User: What surface does this minibinder cover on its target, a 16S rRNA methyltransferase?

Target: MNEHYFSQNPEVEHDFHEIVVELRGRKYIFLTDAGVFSRKRIDRGTELLIKAMQIKLSDKVLDMGCGYGPIGIVAADLALEGQVVMVDINQRAVELAKENLERNCITNARVILSDGFSNVEDKDFDVILMNPPFRAGKKVVYPLIEKSREHLKPGGLLYTVCRTRQGAKSLAKKIEKVFGEVDEVDKGSGYRVYCGIKR

Starting binder: DEEVERILARLRADLLELIARGGGGIDAEEFERIFKKHLAQLERALGSKKKALKVISKFFQRFVRELGVEEHLLIRKNHTEVYKRERQ

Backbone model:
């Protein structure tokens, strides 16, 4: 076998791995790209959000910043009679999330390339889910919280997760300011999950 | 609808038998035959191919959760190929 041929095949190959995980009592299979996500297990914040989120059978759900898709995919399985819209600014994430929809036989979800809400026209979501990266900062995250309210139905829910030591208290206050109230609905492993309700 | 539930029960039985016979693999042609047979039955019962595809899609989304990892992977590959063609 001539290794020169492999080294001269640019950018077609990635370091793909499959993660098998149990979430909400069900098995899921996710393809990940180690060069992009650098992990062999699901993020603990994502895991806590999935555990805490309340998704009804017919809900219309938005997964803001979906990554390789775990939050949106579990939501689609829970909202079997509803729909999930999954968005990410990263084209690699969008492609990978689409692959993961197929790998998990999900047919009631779709993935869109979007910078925040720029390509999200729907304003009738029942639930919005968000695990924003800490490195994005307030200038990115806080406008997303504000826009989330505008895209929810009355009575709709925003769920977000944050590390306790990376601005969770400030995030909770922002949700309270925007929604008028905030609930801490779960915590664990140094993370907290907050819920805002659009009254 | 009781007729739809009976069709889905037969689909489940056929898939479990296919998996059991496979010996570590699934015959793609036999999978497609089973899929199309039951899709056609659902279409007649529901009066719409679009409704039948929605029903069979929900069935598969739930069904794969009953399986072990290897069987899940075999079913998802075959389902993805056939579903894409039938949806078009």
């Amino acid at each position: 076998m001539n290794e020169h041929y492999f080294s001269q095949n640019p950018e077609v190959e990635h370091d793909f791995h499959e993660i098998v995980v149990e979430l909400r009592g069900r098995k899921y299979i996710f393809l990940t790209d180690a060069g992009v996500f650098s992990r062999k297990r699901i993020d603990r914040g994502t895991e806590l959000l999935i555990k805490a989120m309340q998704i009804k059978l017919s809900d219309k759900v938005l997964d803001m910043g979906c990554g390789y898709g775990p939050i949106g995919i579990v939501a689609a399985d829970l909202a079997l009679e509803g729909q999930v819209v999954m968005v990410d600014i990263n084209q690699r994430a969008v492609e990978l999330a689409k692959e993961n929809l197929e790998r998990n036989c999900i047919t009631n979800a779709r993935v869109i390339l979007s910078d925040g809400f720029s390509n999200v026209e729907d304003k009738d979501f029942d639930v919005i889910l968000m695990n924003p990266p800490f490195r994005a900062g307030k200038k990115v995250v806080y406008p997303l919280i504000e826009k989330s309210r505008e895209h929810l139905k009355p009575g709709g829910l925003l769920y977000t997760v944050c590390r306790t030591r990376q601005g969770a208290k400030s995030l909770a206050k922002k949700i309270e300011k925007v929604f008028g109230e905030v609930d801490e609905v779960d915590k664990g492993s140094g993370y907290r999950v907050y819920c805002g309700i659009k009254r | 609808d009781e007729e739809v539930e009976r069709i889905l029960a037969r689909l489940r039985a056929d898939l479990l038998e296919l998996i059991a016979r496979g010996g570590g693999g699934i015959d793609a042609e036999e999978f497609e035959r089973i899929f199309k047979k039951h899709l056609a039955q659902l279409e007649r019962a529901l009066g719409s191919k679009k409704k039948a595809l929605k029903v069979i899609s929900k069935f598969f989304q739930r069904f794969v959760r009953e399986l072990g990892v290897e069987e899940h992977l075999l079913i998802r590959k075959n389902h993805t190929e056939v579903y894409k063609r039938e949806r078009q």

Reply: Its third and fourth helices cover target strands bearing Val20 and Ile29, helical residues including Asp77 and Arg103, and the loop around Cys105. All structures and outcomes here are computed predictions, not experimental measurements.

User: Binder His72 touches target Ile29 and hydrogen-bonds to the Arg103 backbone, while binder Lys84 pairs with target Glu102. Does His72Leu + Lys84Met sacrifice binding strength?

Reply: No, predicted strength improves greatly, making this the best design so far. The binder shifts, Leu72 rests against target Arg26 and Lys27, and Met84 only grazes the surface. Neither substitution can be credited alone.

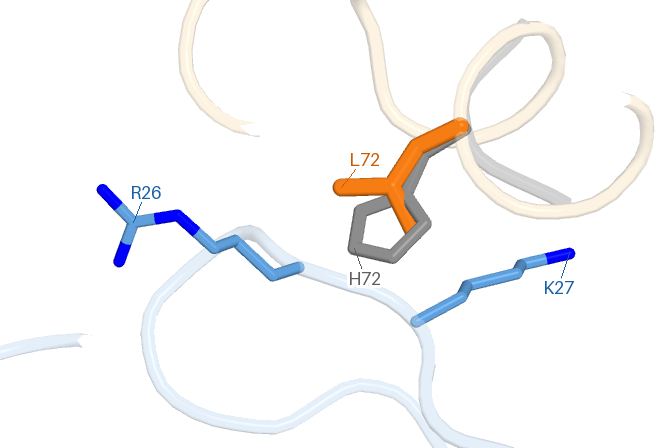
His72Leu, with the old side chain gray, the new one orange, and target Arg26 and Lys27 blue. In every panel, a dashed line is a polar contact in that particular model; the description keeps to bonds found in a majority of the models.

User: Binder Arg76 now contacts target Tyr28, Asp77 and the Lys27 backbone. Does Arg76Ala undermine what this design does well?

Reply: Yes, predicted binding is far worse, so Arg76 stays. No reliable pose emerges, perhaps because this arrangement needs arginine's salt bridge and hydrogen bond.

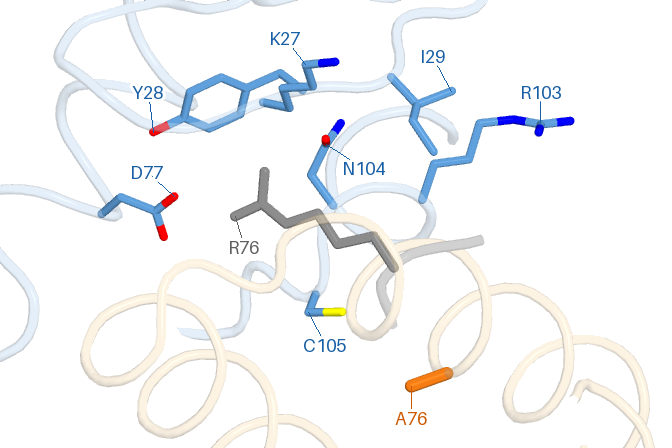
Arg76Ala overlaid near target Lys27, Tyr28 and Asp77.

User: Binder Ser57 grazes target Cys105 and Thr107, and binder His79 touches that cysteine. With Arg76 placed as before, predict the effect of Ser57Gly + Arg76Ala + His79Phe on complex formation.

Reply: It is predicted to be strongly favoured, and all three carry forward. In a shifted pose, binder Ala76 meets target Arg103, Phe79 covers target Cys105 and Thr107, and binder Lys58 pairs with target Glu81. The new packing may make arginine dispensable, though individual contributions are unresolved.

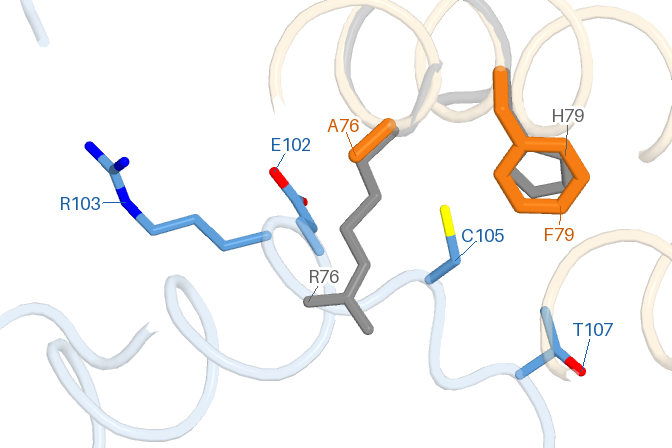
Arg76Ala and His79Phe near target Arg103, Cys105 and Thr107.

User: Binder Val64 sits against target Cys105, and binder Ala76 against target Arg103. What does Val64Leu + Ala76Val do to binding?

Reply: It sharply weakens predicted binding, leaving no dependable pose, and is dropped. Both side chains grow, so crowding is plausible at either site.

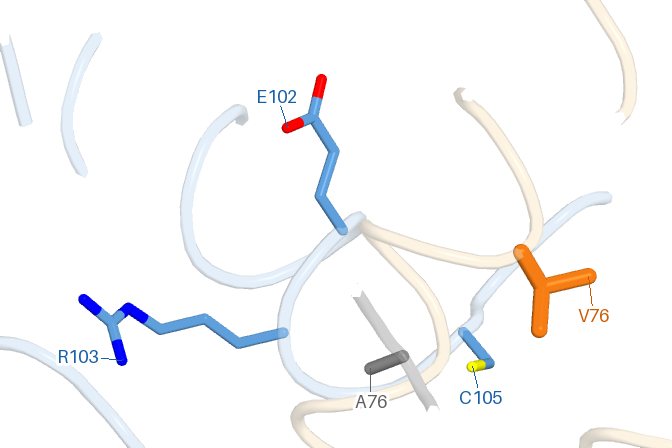
Ala76Val overlaid near target Glu102, Arg103 and Cys105.

User: Binder Gln61 hydrogen-bonds to target Asp77, Thr107, Asn108 and the target's Ala76 backbone. Does Gln61Asn sacrifice strength?

Reply: Yes, a great deal in the prediction, so Gln61 stays. Asparagine retains only a contact with target Leu80. Its amide, on a chain one carbon shorter, probably cannot reach those partners.

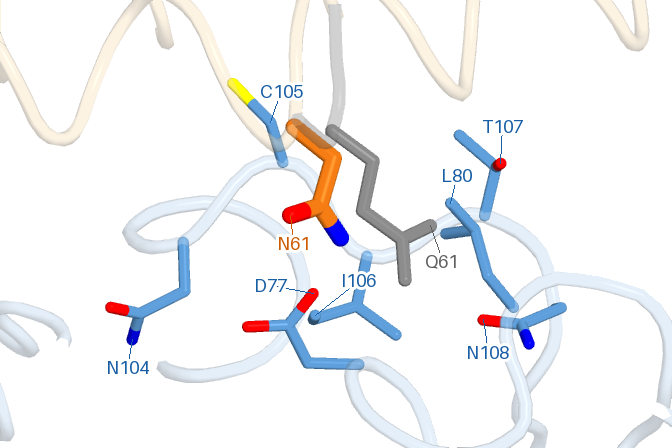
Gln61Asn near target Asp77, Leu80, Thr107 and Asn108.

User: Binder Phe60 skims target Cys105, while binder Arg65 pairs with target Asp77 and bonds to the Lys27 and Asn104 backbones. Does Phe60Tyr + Arg65Asp undermine the best design so far?

Reply: Yes, it is predicted to do so severely, and is discarded. The binder finds no convincing placement. Putting a negative charge near target Asp77 is a likely cause, though tyrosine may contribute.

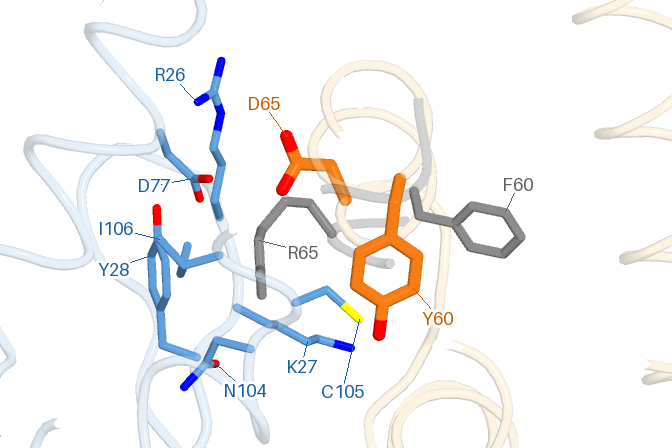
Phe60Tyr and Arg65Asp overlaid near target Asp77, Asn104 and Cys105.

User: Binder Leu72 now lies against target Ile29. Predict how Leu72His affects complex formation.

Reply: It is predicted to be favoured, giving a new best design so far. The restored histidine keeps that contact and hydrogen-bonds to target Lys27 and the Arg103 backbone, which leucine's side chain cannot do. The earlier gain may therefore owe more to Lys84Met, although the surroundings have since changed.

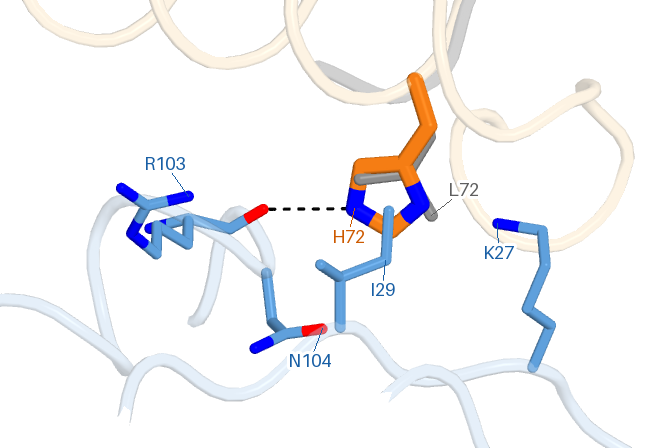
Leu72His near target Lys27, Ile29 and Arg103.

User: Binder Gln61 holds its hydrogen-bond network, Glu71 has no lasting contact, and Thr80 touches target Glu102. What does Gln61Arg + Glu71Gln + Thr80Arg do to binding?

Reply: It greatly weakens modelled binding and is not kept. Binder Arg61 and Arg80 form salt bridges with target Asp77 and Glu102 respectively, but position 61 loses its bonds to target Thr107. Charge pairing may be a poor replacement for glutamine's fit, though no substitution is isolated here.

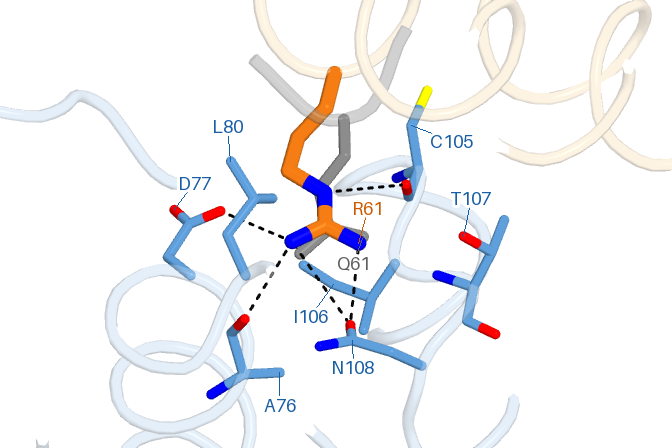
Gln61Arg near target Asp77, Thr107 and Asn108.

User: Binder Val69 contacts target Val20 and Ile29, Glu71 remains free, and His72 bonds to target Lys27 and Arg103. Does Val69Pro + Glu71Gln + His72Arg sacrifice strength?

Reply: Yes, predicted strength falls steeply, so none is retained. Pro69 only brushes target Ile29, while Arg72 bonds to the backbone of target Lys27 but loses that of Arg103. Poorer packing and altered hydrogen bonding may both matter.

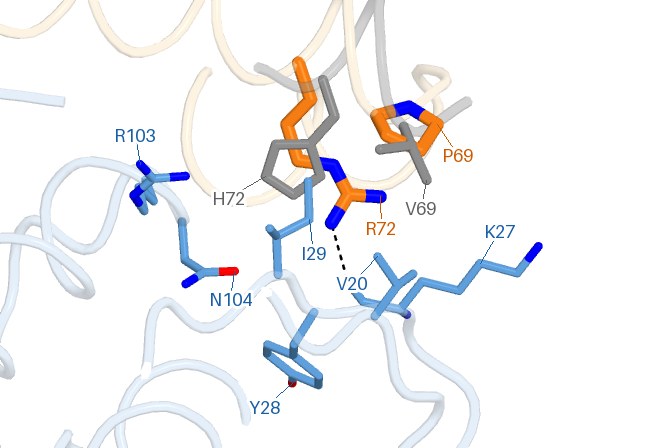
Val69Pro and His72Arg near target Val20, Lys27 and Ile29.

User: Binder Phe60 hardly reaches target Cys105, and binder Ala76 meets target Arg103. Does Phe60Tyr + Ala76Thr undermine the interface?

Reply: Yes, predicted binding is worse, and the pair is set aside. Tyr60 remains peripheral, while Thr76 touches target Arg103 and Cys105. These contacts do not explain the decline.

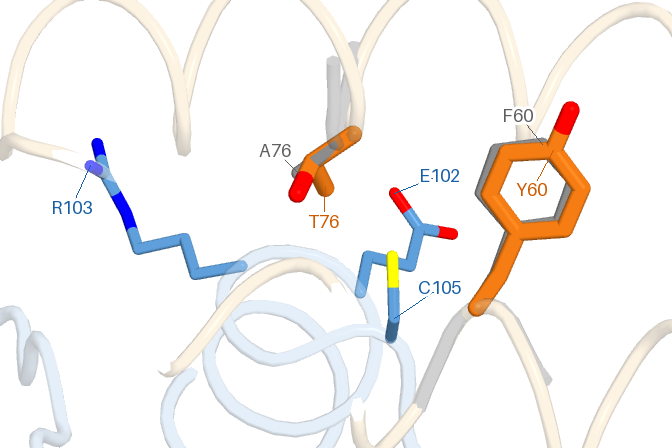
Phe60Tyr and Ala76Thr near target Arg103 and Cys105.

User: Binder Val69 rests on target Val20 and Ile29, and Thr80 on target Glu102. Predict the effect of Val69Pro + Thr80Lys on complex formation.

Reply: It is predicted to be about unaffected, so the best design so far stands. Pro69 touches target Val20 and Lys80 pairs with target Glu102, while hydrogen bonds to target Lys27 and Asn104 disappear elsewhere. Gains and losses may cancel.

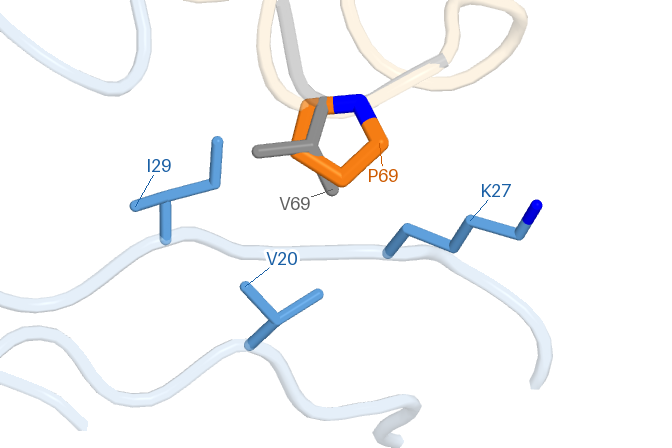
Val69Pro near target Val20, Lys27 and Ile29.

User: Binder His72 bonds to target Lys27 and Arg103, Phe79 covers target Cys105 and Thr107, and Thr80 meets target Glu102. What does His72Trp + Phe79Gln + Thr80Asn do to binding?

Reply: Predicted binding is much weaker, and all three are dropped. The pose moves, Trp72 lacks the bond to target Lys27, and Gln79 scarcely reaches the loop, although Asn80 keeps threonine's contact. Losing phenylalanine's broad nonpolar face plausibly contributes.

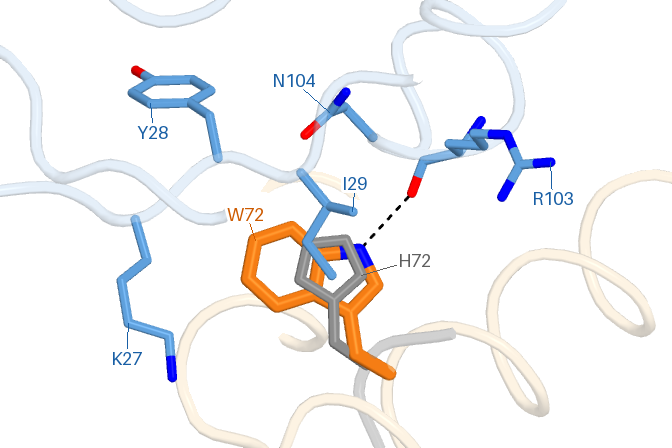
His72Trp near target Lys27, Ile29 and Arg103.

User: Binder Gln61 links target Asp77 to the Thr107 loop, Arg62 touches target Arg26, Asp77 and Leu80, and Leu73 meets target Ile29. Does Gln61Tyr + Arg62Asp + Leu73Phe sacrifice strength?

Reply: Yes, the expected loss is large, so none carries forward. No trustworthy pose shows why. Tyrosine may not fit glutamine's site, and aspartate may repel target Asp77.

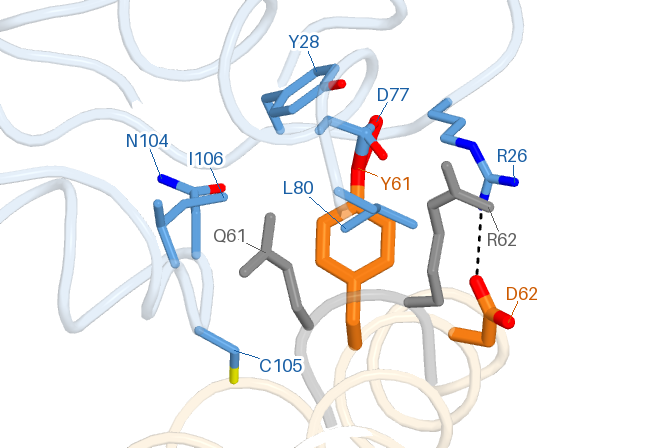
Gln61Tyr and Arg62Asp overlaid near target Arg26, Asp77 and Leu80.

User: Binder His72 lies on target Ile29 while bonding to Lys27 and Arg103. Does His72Trp alone undermine the best design so far?

Reply: Yes, predicted binding worsens, so histidine stays. Tryptophan spreads over target Lys27, Tyr28 and Ile29 and keeps the Arg103 backbone bond, but not the Lys27 bond. Binder Gln61 also loses hydrogen bonds to the target backbone, suggesting that the larger ring disturbs the fit further away.

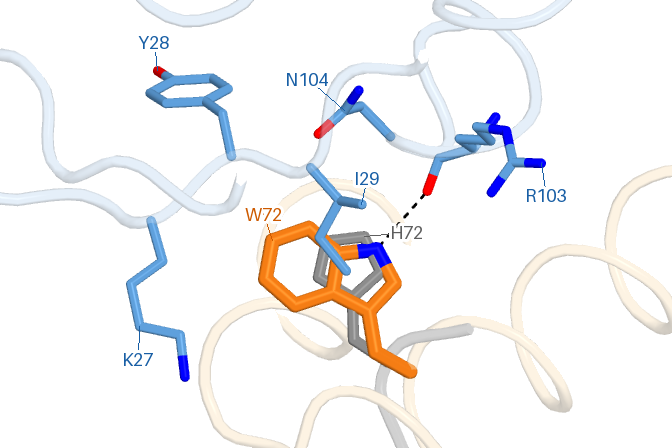
His72Trp near target Lys27, Tyr28 and Ile29.

User: Binder Thr80 touches target Glu102. Predict how Thr80Lys alone affects complex formation.

Reply: It is predicted to change little, and Thr80 stays. Lysine adds a salt bridge to that glutamate, perhaps offset by the cost of shedding water and restraining a flexible side chain.

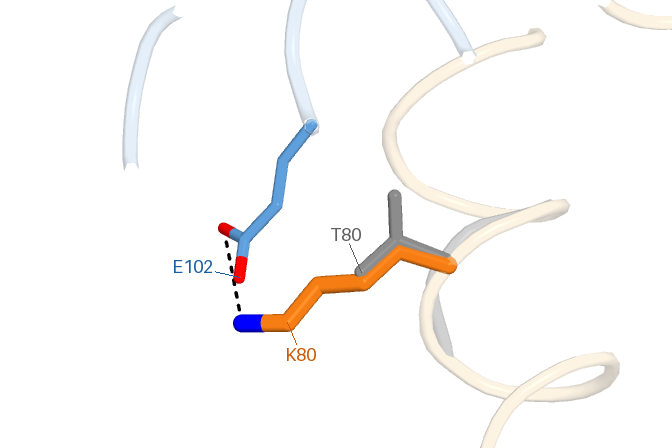
Thr80Lys beside target Glu102.

User: Which design is best overall?

Reply: The one carrying Ser57Gly + Arg76Ala + His79Phe + Lys84Met, with His72 restored. It has a confidently modelled interface and is predicted to bind far better than the start.

Final binder: DEEVERILARLRADLLELIARGGGGIDAEEFERIFKKHLAQLERALGSKKKALKVIGKFFQRFVRELGVEEHLLIAKNFTEVYMRERQ

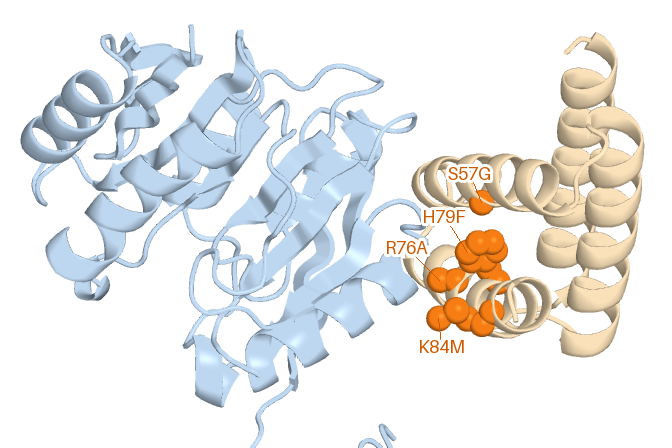
The final complex, with the target pale blue, the binder pale orange, and side chains that differ from the start as orange spheres.

User: What does this target want from a binder?

Reply: On the binder's third helix, the predictions favour glutamine at 61, long enough to bridge target Asp77 and the Thr107 loop. Arg65 and Lys58 add positive charges opposite target Asp77 and Glu81. On the fourth helix, histidine at 72 combines packing with hydrogen bonding and outperforms leucine and tryptophan.

Less certainly, since the evidence comes from combined substitutions, they favour phenylalanine at 79 over target Cys105 and Thr107, alongside a small alanine at 76 and a compact valine at 64. Binder Val69 and Leu73 supply nonpolar cover for target Ile29.

The predictions argue against shortening or enlarging Gln61, or removing Arg76 without the accompanying changes. More tentatively, they disfavour acidic residues at 62 and 65 and extra bulk at 64 and 76 in the final pose. A salt bridge from position 80 brings no evident benefit.